Engineer: The target is 5-hydroxyisourate hydrolase from Actinomycetota: MPTLSTHVLDAALGRPAPGLAVTLTGPDGAEVATATTDDDGRFRFADPVGLGVHELRFATGAWFAAQDRDTFFPHVALAFEVTDAQPHFHVALLLSPFAYTTYRGS

The starting minibinder is: GKFKKLELHHVMALPVEKNGKKETYIMEMTVDIEAPEEQEDEAIMEKVKFEAKVAKEVVKELEKQ

Here is the predicted structure of the unmutated complex.
Amino acid sequence: MPTLSTHVLDAALGRPAPGLAVTLTGPDGAEVATATTDDDGRFRFADPVGLGVHELRFATGAWFAAQDRDTFFPHVALAFEVTDAQPHFHVALLLSPFAYTTYRGS
Amino acid sequence: GKFKKLELHHVMALPVEKNGKKETYIMEMTVDIEAPEEQEDEAIMEKVKFEAKVAKEVVKELEKQ
């Protein structure tokens, strides 16, 4: 079964986004795991994930609020499909107060 | 080999003020780029900066309406 990691950067300040809470939801809508990004803005989920559509929910509103920074988005949720075509899925997120960018990386 | 194809999904909130009224528009783009593996972060950041400049022009056009 594939593994999953994430990496979050603060694109406005050009640095990692540490201490950001993330929730992983599985294909049946149940919470599979929770995480907090490390000092480099990274997290790797210890257990392999099942197949099907998952969602990563990034608590970006709270993260910006803790820094006394306004943001438009109360959170960011990214849905993606896990298949057995890849051994690992990496979901990246670049944050700004009024924008976000995601991309698929290897 | 050394090049990687990346699919970027870019979402921006555009606050616009016209005739004393404030509205927020959402702009969403999907863009394909290619970058050297050792320069992925730089290429993505450069594209994000470019899109921020485009957003300023979009706001100007929306404020003209």

Analyst: All structures and binding changes here are computed predictions, not measurements.

Engineer: Ala13, on the binder's first strand, rests against target Phe72, Phe73 and Phe98. Is binding preserved in the Ala13Gly mutant?

Analyst: Yes, essentially preserved in the prediction, and Ala13 stays. Glycine keeps the backbone hydrogen bond to target Phe98 but gives up the aromatic packing, and binder Glu7 loses its backbone bond to target Arg104. The contacts don't explain why this costs so little.

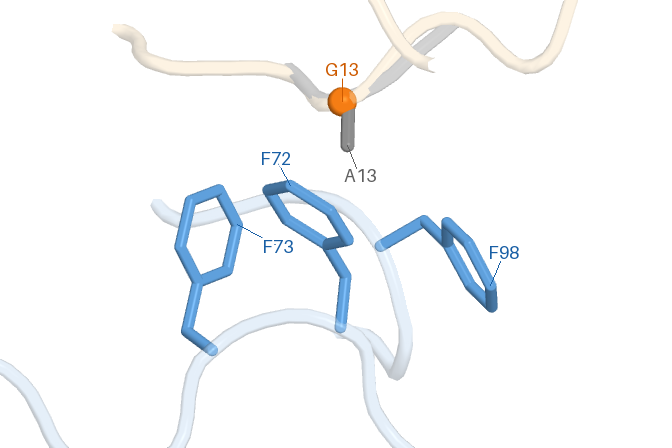
Ala13Gly beside target Phe72, Phe73 and Phe98, with the old side chain gray, the new one orange and target residues blue. Here and below, any dashes link polar atoms that lie close in one sampled model; only those that persist from model to model count as bonds in the text.

Engineer: Lys4, early in that strand, has no steady target contact. Does Lys4Met make the binder stickier?

Analyst: No, it is predicted to be about equally sticky, so Lys4 remains. Methionine reaches target Ser106, but a small polar loop residue probably offers it little hydrophobic surface.

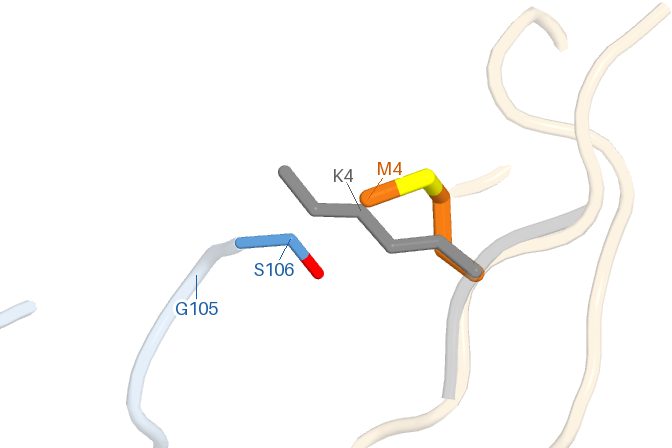
Lys4Met near target Gly105 and Ser106.

Engineer: Binder His9 pairs with target Thr102 through the backbone. Rate His9Thr as positive, negative or null for affinity.

Analyst: Null, as modelled, and His9 is retained. Threonine makes the same hydrogen bond, which suggests the main chain does the work here.

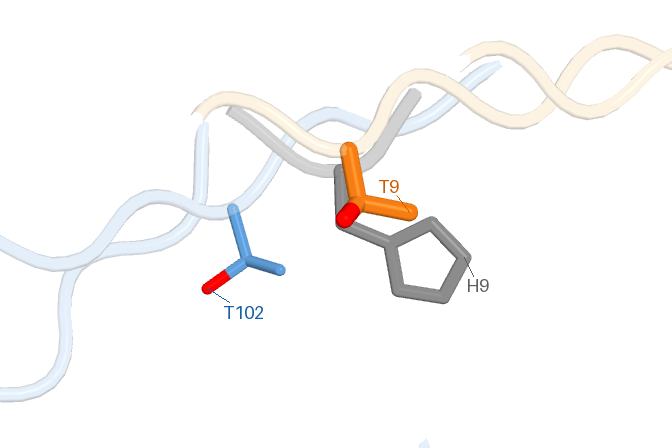
His9Thr opposite target Thr102.

Engineer: Val48, on the binder's helix, sits against target Thr101. What is the expected binding outcome of Val48Ser?

Analyst: Probably diminished binding, so valine stays. Serine only grazes Thr101, and binder Ala13 loses contact with target Phe73. A smaller, polar side chain likely covers this patch of target strand less well.

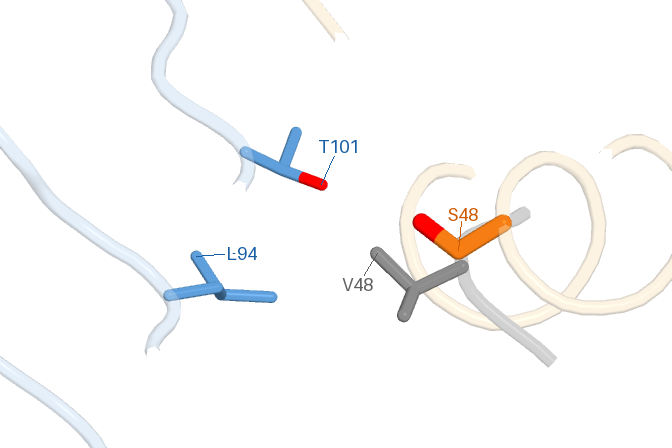
Val48Ser with target Leu94 and Thr101.

Engineer: Binder Leu6, on the first strand, brushes target Tyr103 and Arg104. Is Leu6Met enhancing, neutral or detrimental for affinity?

Analyst: Neutral in the prediction, and not adopted. Methionine only skims Tyr103, so neither side chain seems to bury much surface.

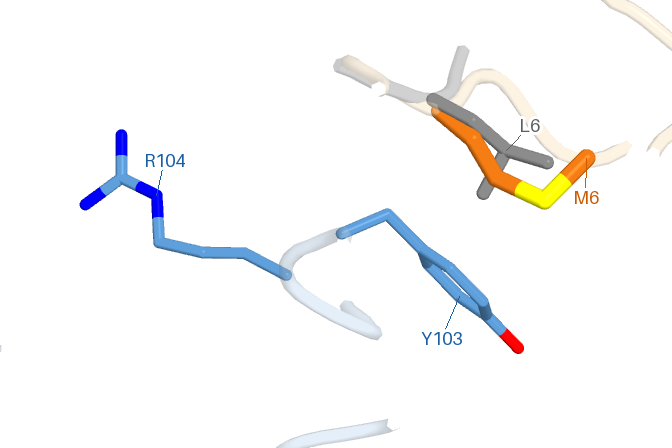
Leu6Met near target Tyr103 and Arg104.

Engineer: Ile44, on the binder's helix, nestles against target Leu94 and Tyr103. Would Ile44Ser be an upgrade for binding?

Analyst: No, a predicted downgrade, so Ile44 remains. The mutant cannot be placed reliably on the target, leaving its contacts unknown. Loss of hydrophobic packing is a plausible cause.

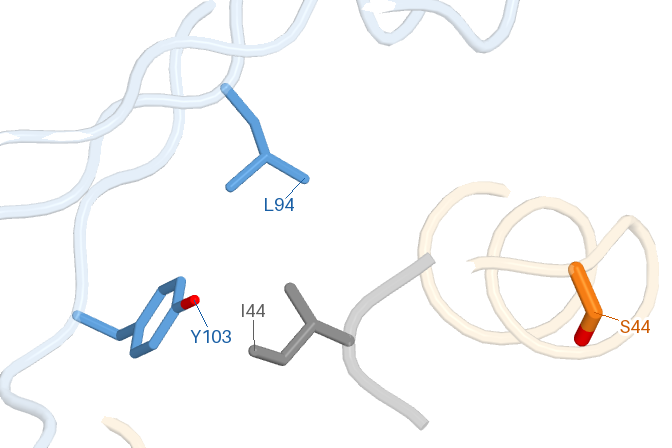
Ile44Ser laid onto the earlier design's pose, with target Leu94 and Tyr103.

Engineer: Met12, on the binder's first strand, lies over target Ala99. Is binding preserved with Met12Phe?

Analyst: Preserved and improved, by prediction, and this mutant becomes the working design. Phenylalanine contacts the same Ala99. Alanine's small side chain may leave room that a broad, rigid ring fills better than flexible methionine.

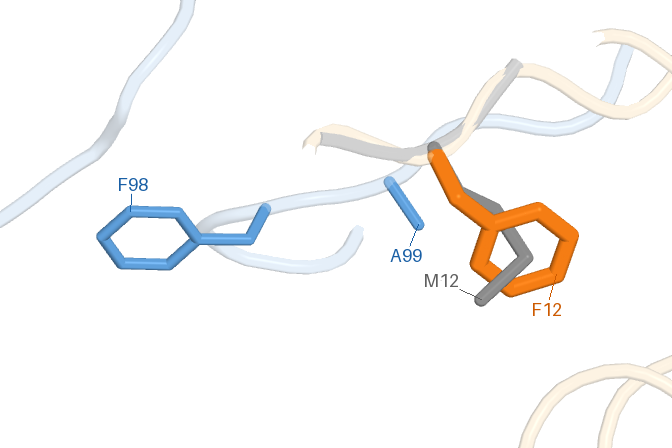
Met12Phe beside target Phe98 and Ala99.

Engineer: With Phe12 in place, binder Val48 still meets target Thr101. Does Val48Gly make the binder stickier?

Analyst: No, it is predicted to be less sticky, and valine is kept. Glycine makes no lasting target contact and may also loosen the helix. Together with serine, it suggests that valine's nonpolar bulk matters.

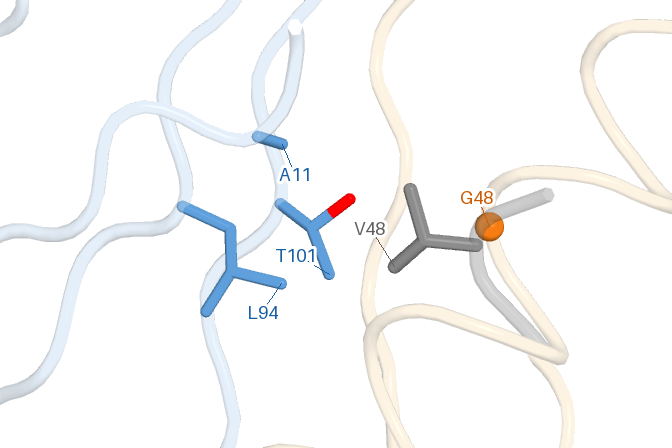
Val48Gly with target Ala11, Leu94 and Thr101.

Engineer: Leu8, on the binder's first strand, leans on target Tyr103. How would you rate Leu8Glu for affinity?

Analyst: Strongly negative in the prediction, so Leu8 stays. Glutamate makes only glancing contact with target Thr101, Thr102 and Tyr103. It probably sacrifices packing against the ring while putting a charge where water has limited access.

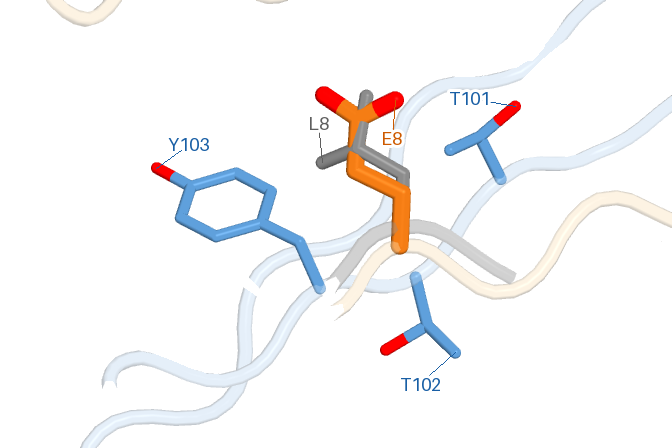
Leu8Glu facing target Thr101, Thr102 and Tyr103.

Engineer: Binder Ile44 touches target Leu94 and Tyr103. What is the expected outcome of Ile44Trp?

Analyst: Binding is expected to fall sharply, and the replacement is dropped. No trustworthy bound arrangement emerges, so the reason is uncertain, but the indole may be too large to fit between helix and target.

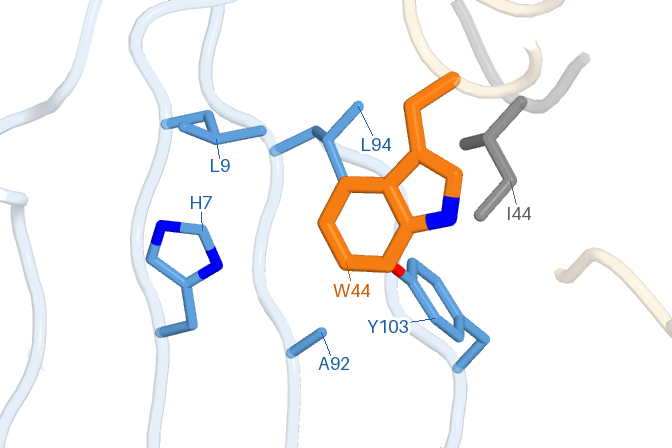
Ile44Trp laid onto the earlier design's pose, with target His7, Leu9, Ala92, Leu94 and Tyr103.

Engineer: His10, on the binder's first strand, both hydrogen-bonds to and packs against target Thr101. How would you classify His10Met?

Analyst: Enhancing for predicted affinity, so it joins Met12Phe in the working design. Methionine loses the hydrogen bond but keeps the packing, and binder Leu8 now reaches Thr101 too. Nonpolar cover of this threonine appears to be worth more than the polar bond.

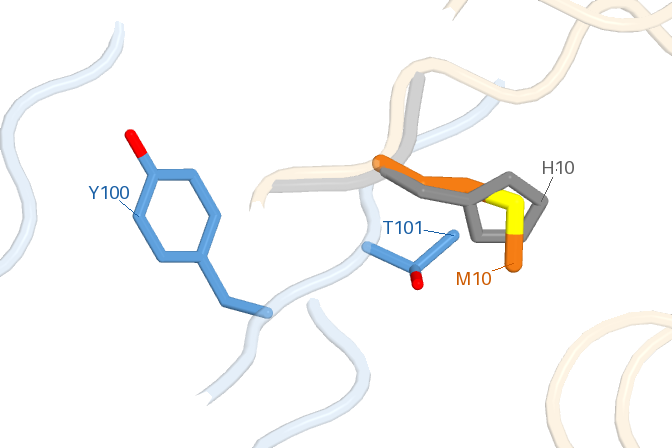
His10Met beside target Tyr100 and Thr101.

Engineer: In this working design, binder Ile44 packs against target Tyr103 alone. Suppose someone swapped in Ile44Val. Would that be an upgrade?

Analyst: No, more of a wash for predicted binding, so it is not adopted here. Valine meets both target Leu94 and Tyr103, and binder Asp41 gains a hydrogen bond to Tyr103. The smaller branched side chain seems to fit, though the added contacts bring no clear benefit.

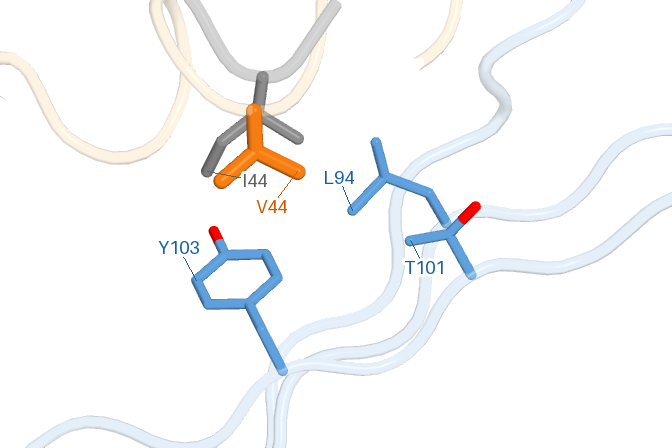
Ile44Val with target Leu94, Thr101 and Tyr103.

Engineer: Binder Leu8 now spans target Thr101 and Tyr103. Is binding preserved in the Leu8Lys mutant?

Analyst: No, predicted binding is reduced, and leucine stays. Lysine holds on to Thr101 but loses Tyr103. Binder Leu6 picks up that tyrosine and binder Asp41 engages target His7, yet backbone bonds from binder Lys5 and Glu7 to target Ser106 and Arg104, respectively, disappear. Either charge seems unwelcome here, though lysine's long hydrocarbon stem may partly stand in for leucine.

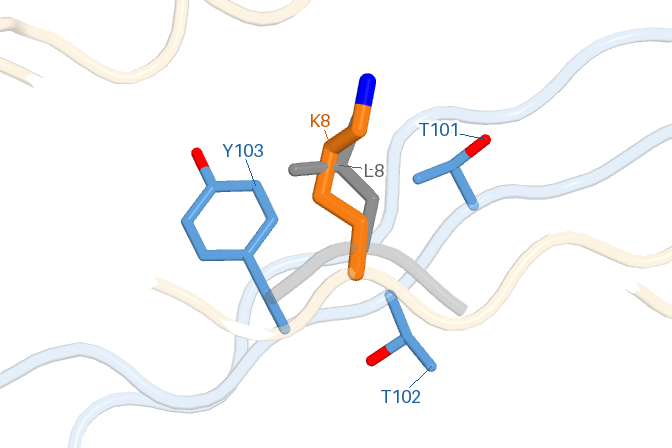
Leu8Lys facing target Thr101, Thr102 and Tyr103.

Engineer: Asp41, on the binder's helix, only grazes target Tyr103. Does Asp41Glu make the binder stickier?

Analyst: Yes, stickier as modelled, making the working design His10Met + Met12Phe + Asp41Glu. Glutamate lightly touches target His7 and Leu9, while binder Met45 gains packing against target Leu94. The longer side chain may help the helix settle, but such light contacts don't fully explain the gain.

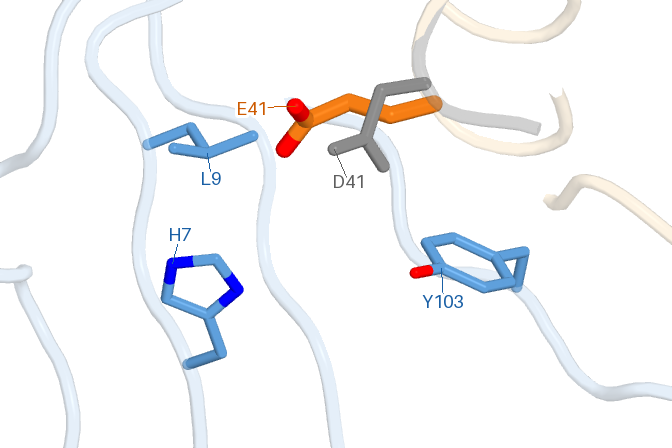
Asp41Glu near target His7, Leu9 and Tyr103.

Engineer: Binder Ala13 sits among target Phe72, Phe73 and Phe98, with a backbone bond to Phe98. Is Ala13Ile positive, negative or null for affinity?

Analyst: Negative, by prediction, so alanine remains. Isoleucine keeps those contacts and binder Lys4 gains a hydrogen bond to target Ser106. However, binder Glu7 loses its backbone bond to target Arg104, and binder Leu8 and Ile44 lose packing against target Thr101 and Leu94, respectively. Since glycine is tolerated, the extra bulk probably nudges the rest of the binder out of place.

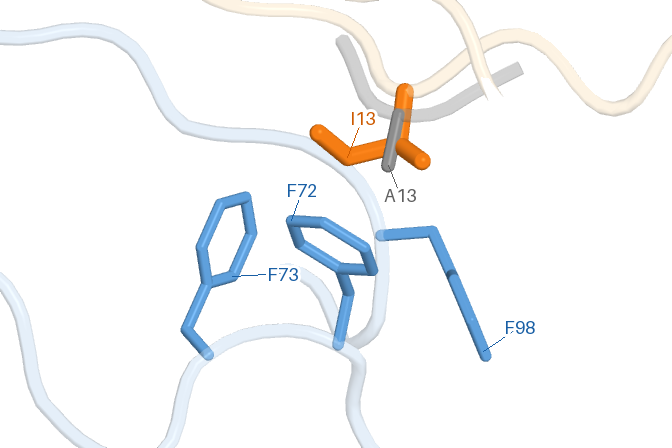
Ala13Ile among target Phe72, Phe73 and Phe98.

Engineer: Binder Leu8 still covers target Thr101 and Tyr103. What is the expected binding outcome of Leu8Met?

Analyst: Probably unchanged binding, and Leu8 is retained. Methionine keeps both contacts, unlike glutamate or lysine, suggesting that the position needs an uncharged, hydrophobic side chain of about this size.

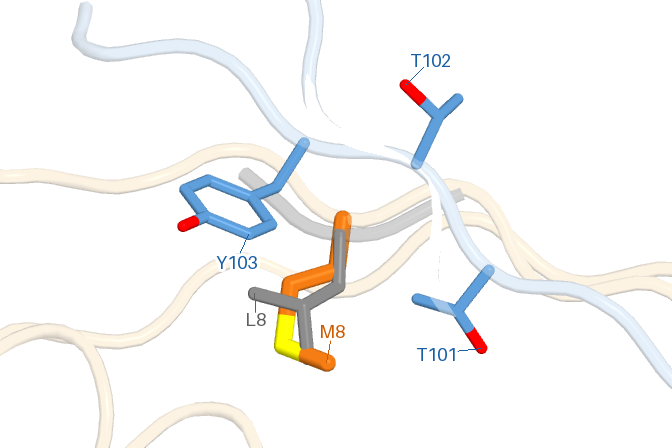
Leu8Met facing target Thr101, Thr102 and Tyr103.

Engineer: With Glu41 in the binder, its Ile44 lies against target Leu94 and Tyr103. Would Ile44Val be an upgrade in this setting?

Analyst: Yes, a large upgrade in predicted binding, and it is carried forward. Valine touches the same residues, so its own contacts don't explain the gain. Only Asp41Glu separates this mutant from the earlier, neutral Ile44Val, which suggests the two positions cooperate. Perhaps a slightly smaller hydrophobic side chain lets the helix sit where glutamate can reach its partners.

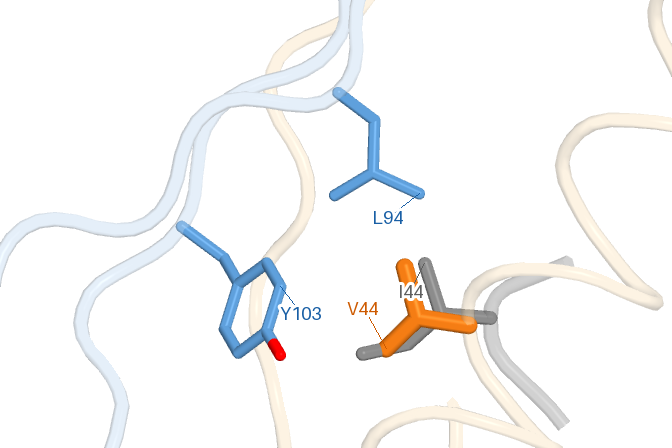
Ile44Val beside target Leu94 and Tyr103.

Engineer: Which design is best overall?

Analyst: His10Met + Met12Phe + Asp41Glu + Ile44Val, predicted to bind far better than the start, with a confidently modelled interface. Its sequence is: GKFKKLELHMVFALPVEKNGKKETYIMEMTVDIEAPEEQEEEAVMEKVKFEAKVAKEVVKELEKQ

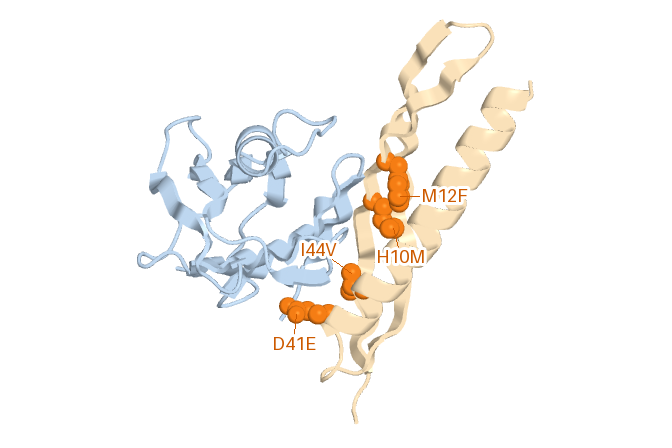
The whole final complex, with the target pale blue, the binder pale orange and side chains that differ from the start as orange spheres.

Engineer: What does this target want from a binder?

Analyst: The predictions favor a binder strand whose residues 9, 11 and 13 pair through the backbone with target Thr102, Tyr100 and Phe98. Between and beside them, hydrophobic side chains do best: leucine or methionine at 8 against target Thr101 and Tyr103, methionine at 10 over Thr101, and phenylalanine at 12 over target Ala99. Binder position 13 is best kept small, while binder Val11, Thr24 and Ile26 help cover the target's Phe72 and Phe73 loop.

On the binder's helix, they favor valine at 48 against target Thr101, and valine at 44 against target Leu94 and Tyr103 in combination with glutamate at 41. In the final model, that glutamate hydrogen-bonds to target His7 and forms a salt bridge with target Arg42, while binder Met45 covers target Leu9, Ala11 and Leu94. The predictions disfavor charge at binder position 8, added bulk at 13, a small polar or very large residue at 44, and trimming 48 to serine or glycine.